# Shaping a nanobody against SAR1A

A phenylalanine projects from a helix of the plant GTP-binding protein SAR1A, offering a binder a broad, oily ring. A tyrosine lies one turn away, and the edge of a β-strand runs nearby.

Target sequence: MKVDAVVYLVDSCDKERFAESKKELDALLSDEALTNVPFLILGNKIDISYAASEDKLRYSLGLTNFTTGKGKVNLADSNVRPLEVFMCSIVRKMGYGDGFKWLSQYIK

Starting nanobody: QVQLQESGGGLVQAGGSLRLSCVASGRISSDPPTVWFRQAPGKERKFVAAIFEGSTDYAESVKGRFTISRDNAKNTVHLQMNSLKPEDTAVYYCHSILSKDGMFYWGKGTQVTVSS

All structures and outcomes here come from computation, not from an assay. Numbering is sequential along each chain, with no antibody scheme. Every substitution is made in the reference, meaning the best nanobody so far.

## 1. Position 35

Does predicted binding go up, down or stay flat with V to T at position 35? Down. In CDR1, V35 rests against the target's F100. Threonine yields no reliable pose, perhaps because its hydroxyl suits that ring less than a methyl does.

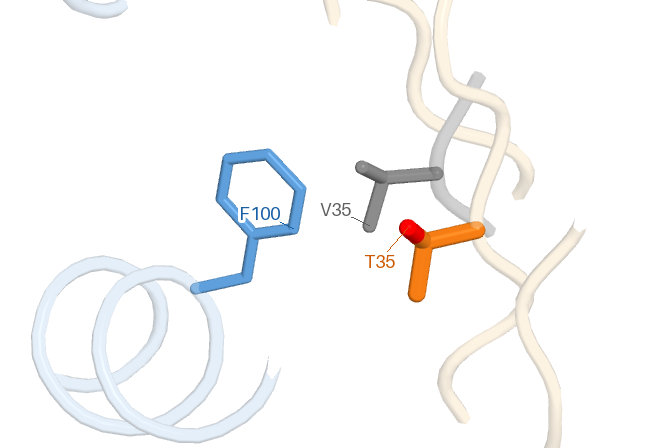
V to T at 35 beside target F100, with the old side chain gray, the new orange and the target blue. Throughout, dashed lines are the polar contacts of just the one model drawn; a bond that most other predictions lack is treated as absent in the text.

## 2. Position 97

Is a gain, a loss or no change expected from I to A at position 97? Essentially no change, so the reference stays. I97 in CDR3 touches target V7. That contact may matter little, though the alanine design cannot be placed confidently.

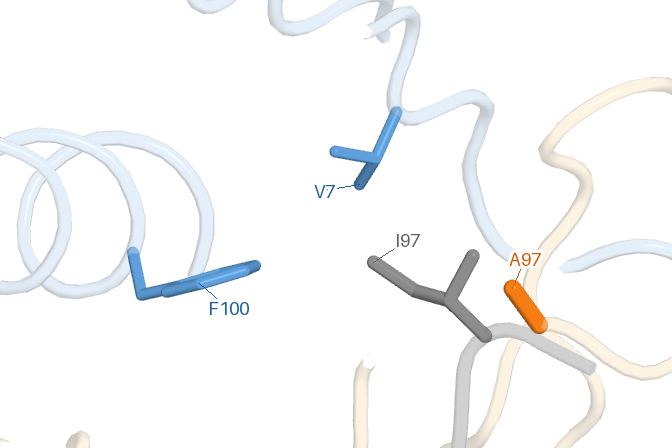
I to A at 97, with target V7 and F100.

## 3. Position 55

How does S to G at position 55 compare with the reference in predicted affinity? It falls short. In CDR2, S55 lies against target K93 and hydrogen-bonds to Y96. Glycine's pose is uncertain, but the missing hydroxyl is a plausible cause.

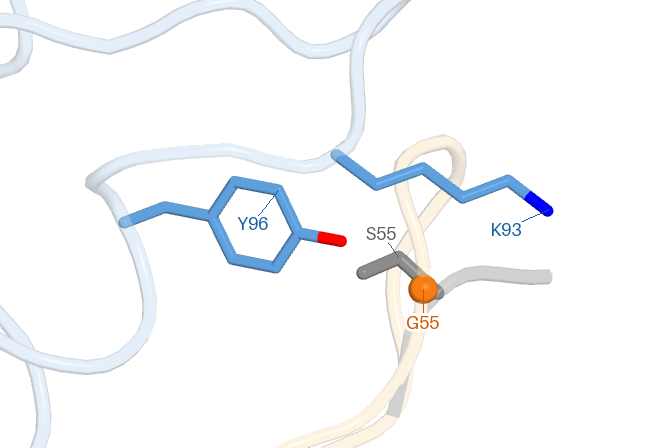
S to G at 55, overlaid on the earlier pose, with target K93 and Y96.

## 4. Position 97

Up, down or flat: where does I to V at position 97 send modelled binding? Flat, and isoleucine stays. Valine still reaches target V7, so the extra carbon seems dispensable.

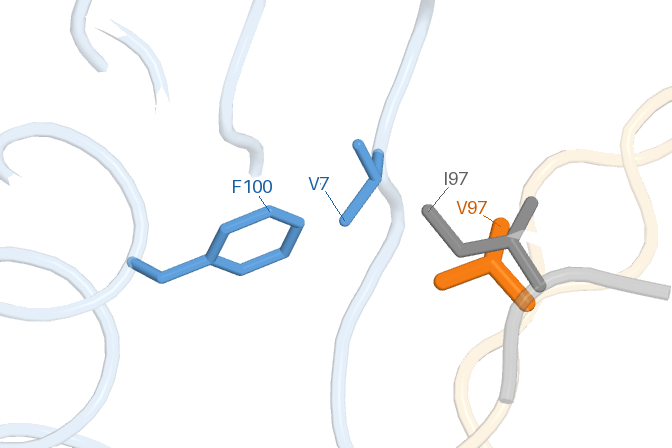
I to V at 97, with target V7 and F100.

## 5. Position 53

Gain, loss or no change from E to N at position 53? A predicted loss. E53 in CDR2 leans on target I90. Asparagine is shorter and uncharged, but without a dependable pose the cause stays open.

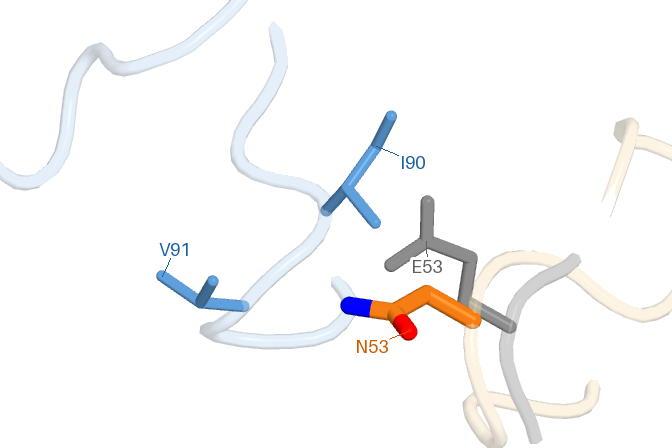
E to N at 53, with target I90 and V91.

## 6. Position 57

How does D to G at position 57 fare in computed affinity? It trails the reference. D57 in CDR2 meets the target helix at G97. Removing the side chain may cost that fit, though the new arrangement is unresolved.

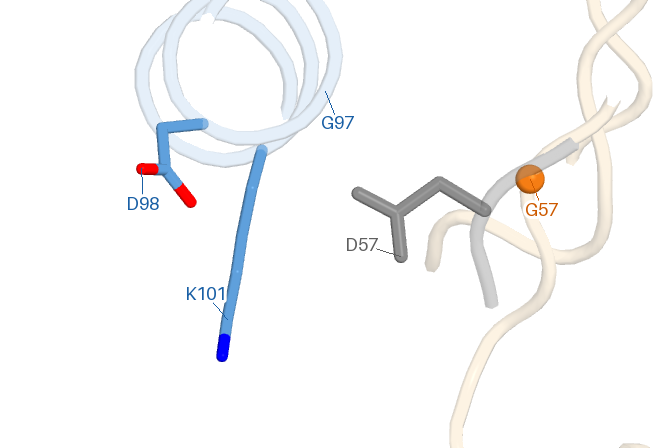
D to G at 57, with target G97, D98 and K101.

## 7. Position 55

Is predicted binding up, down or flat after S to M at position 55? Down. Methionine gives no trustworthy pose. Like glycine, it lacks the hydroxyl that bonds to target Y96, and bulk appears to be no substitute.

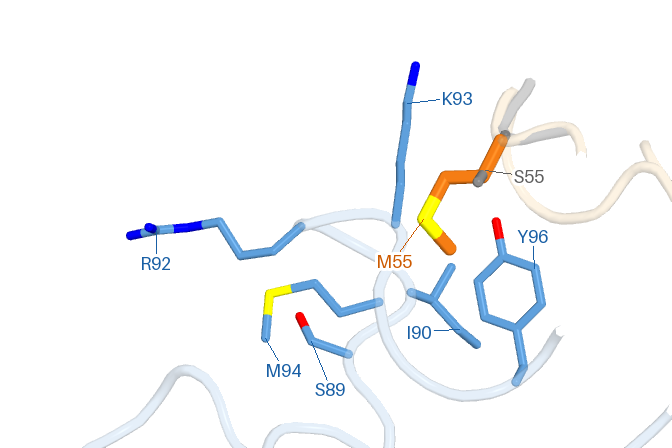
S to M at 55, overlaid on the earlier pose, near target I90, K93 and Y96.

## 8. Position 104

Gain, loss or no change from F to M at position 104? A predicted gain, making this the reference. F104 in CDR3 pairs its backbone with target A5 and contacts A5, V7, F100 and L103. Methionine keeps only the A5 interactions, while binder A50 and F52 now reach target F100. A flexible chain may let its neighbours settle better.

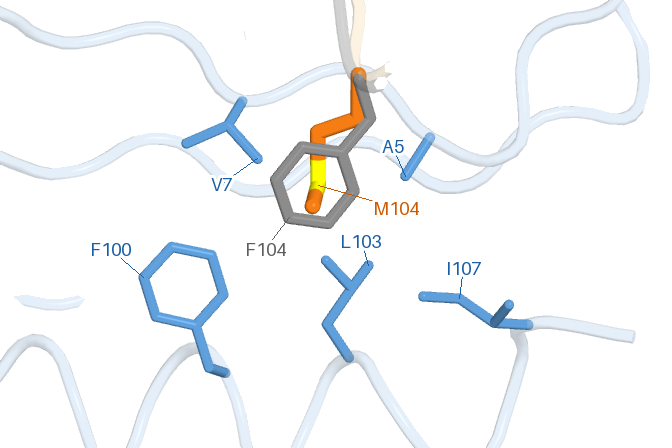
F to M at 104, with target A5, V7, F100 and L103.

## 9. Position 52

How does F to I at position 52 compare in predicted affinity? It outperforms the reference and replaces it. This CDR2 residue keeps target I90 and F100 and trades L42 for Y96. A compact, branched hydrophobe may fit better between the two rings.

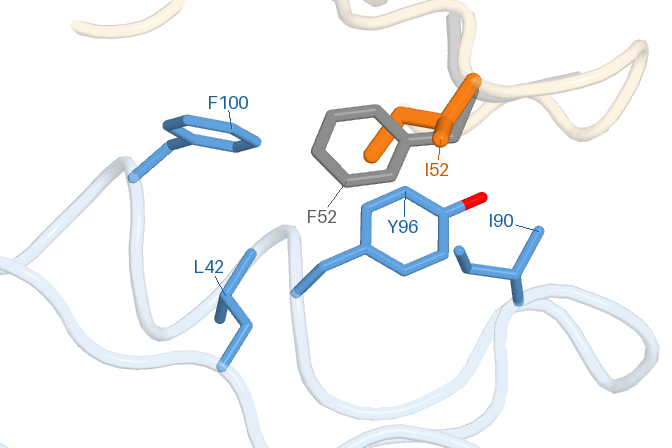
F to I at 52, with target L42, I90, Y96 and F100.

## 10. Position 52

Up, down or flat for modelled binding with I to R at position 52? Far down. Isoleucine sits among target I90, Y96 and F100, whereas arginine finds no convincing placement. A long, charged chain probably suits this oily patch poorly.

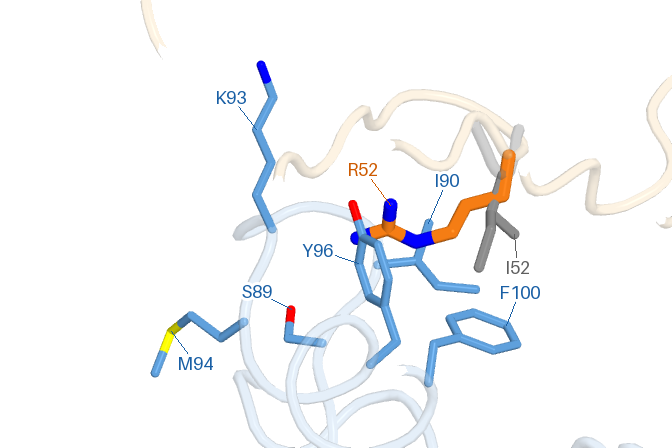
I to R at 52, overlaid on the earlier pose, near target I90, Y96 and F100.

## 11. Position 55

Gain, loss or no change from S to P at position 55? A large predicted loss. Serine now hydrogen-bonds to both target Y96 and the I90 backbone. Proline, whose pose is uncertain, has no hydroxyl and may also distort the loop.

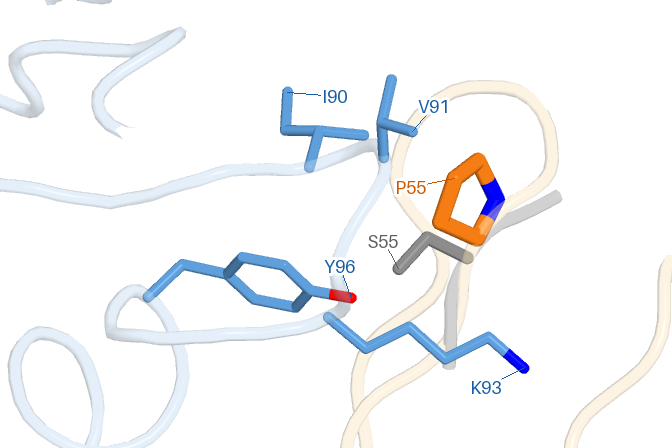
S to P at 55, with target I90, V91, K93 and Y96.

## 12. Positions 102 and 103

How does G to N at position 102, with M to L at position 103, compare in expected affinity? The pair beats the reference and is kept. In CDR3, N102 preserves the backbone bond to target V7 and adds contact with Y8. Binder L103 covers target V3 and L34, as methionine does. Neither substitution can be credited alone.

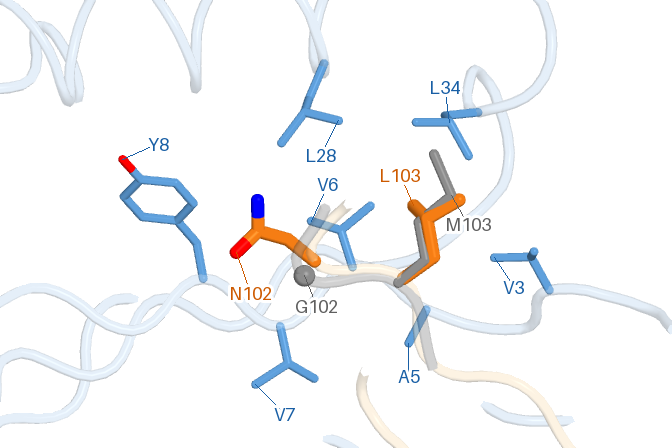
G to N at 102 and M to L at 103, with target V3, V7, Y8 and L34.

## 13. Position 99

Does S to Y at position 99 leave computed binding up, down or flat? Up, and tyrosine carries forward. Neither residue at this CDR3 position touches the target consistently, so contacts do not explain the improvement.

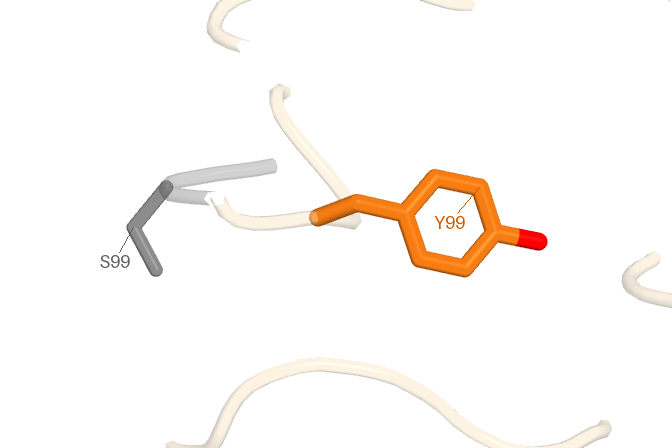
S to Y at 99, the old binder overlaid on the new pose, with no target residue near enough to draw.

## 14. Positions 57 and 103

Gain, loss or no change from D to T at position 57 plus L to F at position 103? A predicted loss. Threonine retains aspartate's contact with target Y96, and phenylalanine adds target V6 and L28 to V3 and L34. Elsewhere, binder A50, L98 and Y105 lose contacts. Wider reach at one spot need not help overall, and either substitution could be responsible.

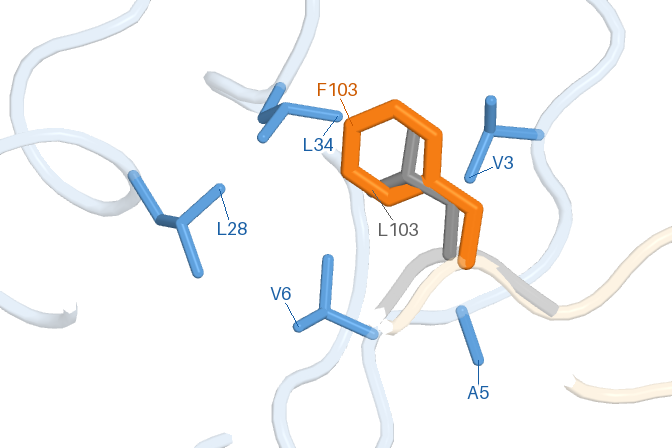
L to F at 103, with target V3, V6, L28 and L34.

## 15. Position 55

How does S to G at position 55 compare with the present reference in predicted affinity? It falls far short. Glycine bonds to target Y96 through its backbone but gives up serine's hold on I90, again suggesting that the hydroxyl matters. Binder W106 also loses its backbone pairing with target K2.

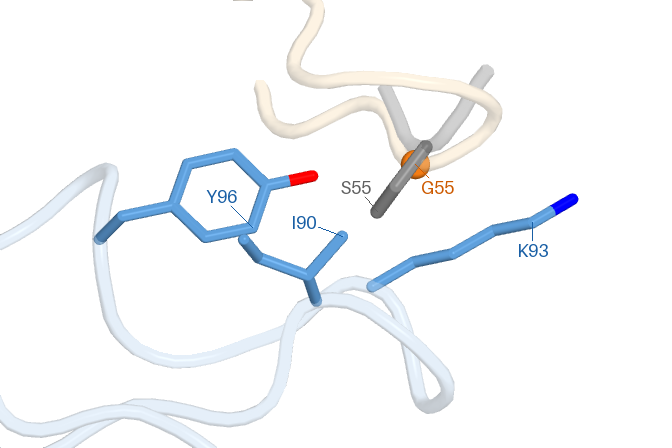
S to G at 55, with target I90, K93 and Y96.

## 16. Position 56

Up, down or flat: what does T to G at position 56 do to modelled binding? Sharply down. The backbone of T56 in CDR2 hydrogen-bonds to target Y96, while glycine only grazes K93 and Y96. Binder W106 loses its bonds to target K2 too. Glycine may leave the loop too loose.

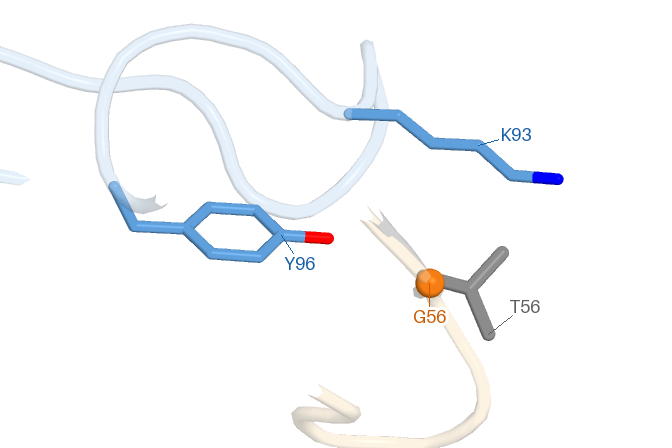
T to G at 56, with target K93 and Y96.

## 17. Positions 33 and 56

Gain, loss or no change from P to A at position 33 with T to G at position 56? A large predicted loss. Position 33 in CDR1 makes no lasting contact either way. Here G56 keeps the bond to target Y96, so loop flexibility fits both G56 designs better than that bond alone does.

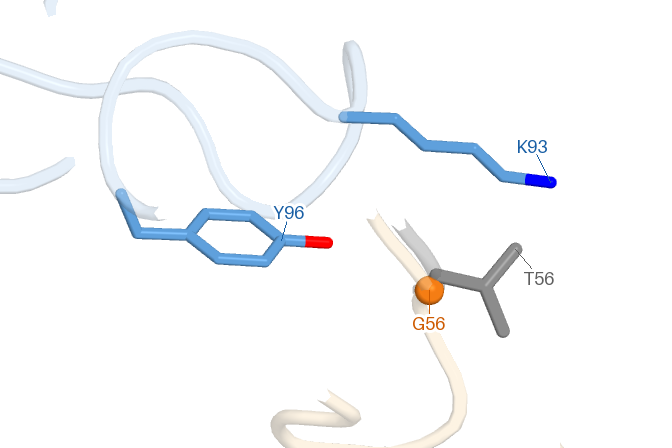
T to G at 56, beside target K93 and Y96.

## 18. Positions 32 and 57

How does P to L at position 32, with D to T at position 57, compare in computed affinity? It ranks below the reference. Neither residue at CDR1 position 32 steadily engages the target, and T57 still meets target Y96. Both T57 designs separate binder A50 from that tyrosine, which casts suspicion on threonine without isolating it.

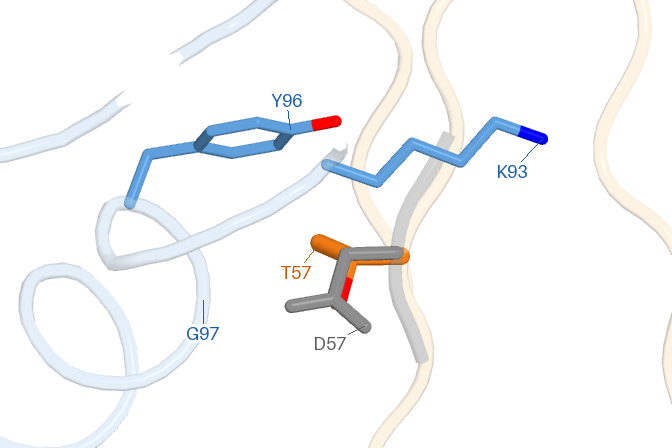
D to T at 57, with target K93, Y96 and G97.

## 19. Position 57

Is predicted binding up, down or flat with D to W at position 57? Steeply down. Aspartate fits against target Y96, and tryptophan produces no clear pose. Its large ring may crowd the helix.

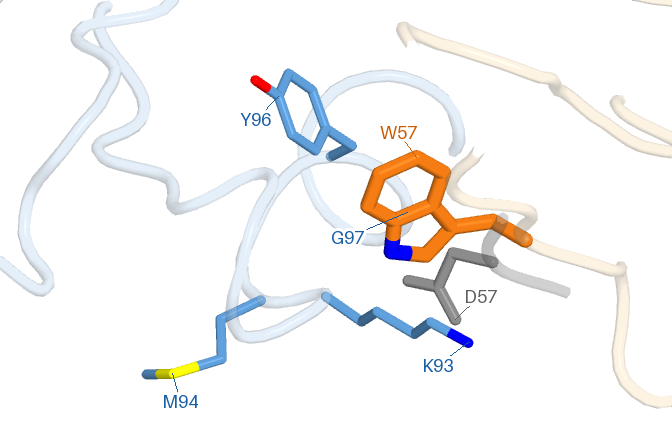
D to W at 57, with target K93, M94, Y96 and G97.

## What the predictions favor

Design 13 is the best overall, with far better predicted binding than the start. It carries I52, Y99, N102, L103 and M104.

Final sequence: QVQLQESGGGLVQAGGSLRLSCVASGRISSDPPTVWFRQAPGKERKFVAAIIEGSTDYAESVKGRFTISRDNAKNTVHLQMNSLKPEDTAVYYCHSILYKDNLMYWGKGTQVTVSS

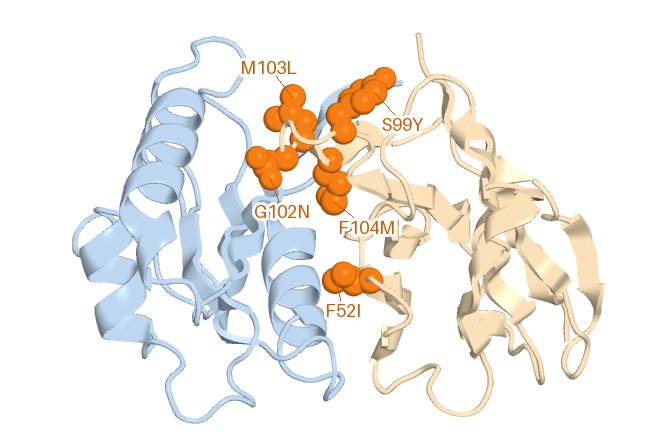
The final complex, target pale blue and binder pale orange, with side chains changed from the start as orange spheres.

Around target F100 and Y96, the predictions favor a hydrophobic surface built from binder V35, F37, F47, A50 and I52, with compact isoleucine preferred at 52. Beside it, they favor keeping CDR2's E53, S55, T56 and D57, with the serine hydroxyl linking target Y96 and the I90 backbone.

Along target K2 to V7, they favor backbone pairing through binder N102, M104 and W106, with flexible methionine over phenylalanine at 104 and leucine at 103 against target V3 and L34. Binder Y99 helps for reasons unseen, and position 97 tolerates smaller hydrophobes.

They disfavor threonine at 35, arginine at 52, asparagine at 53, glycine anywhere from 55 to 57, proline or methionine at 55, and tryptophan at 57.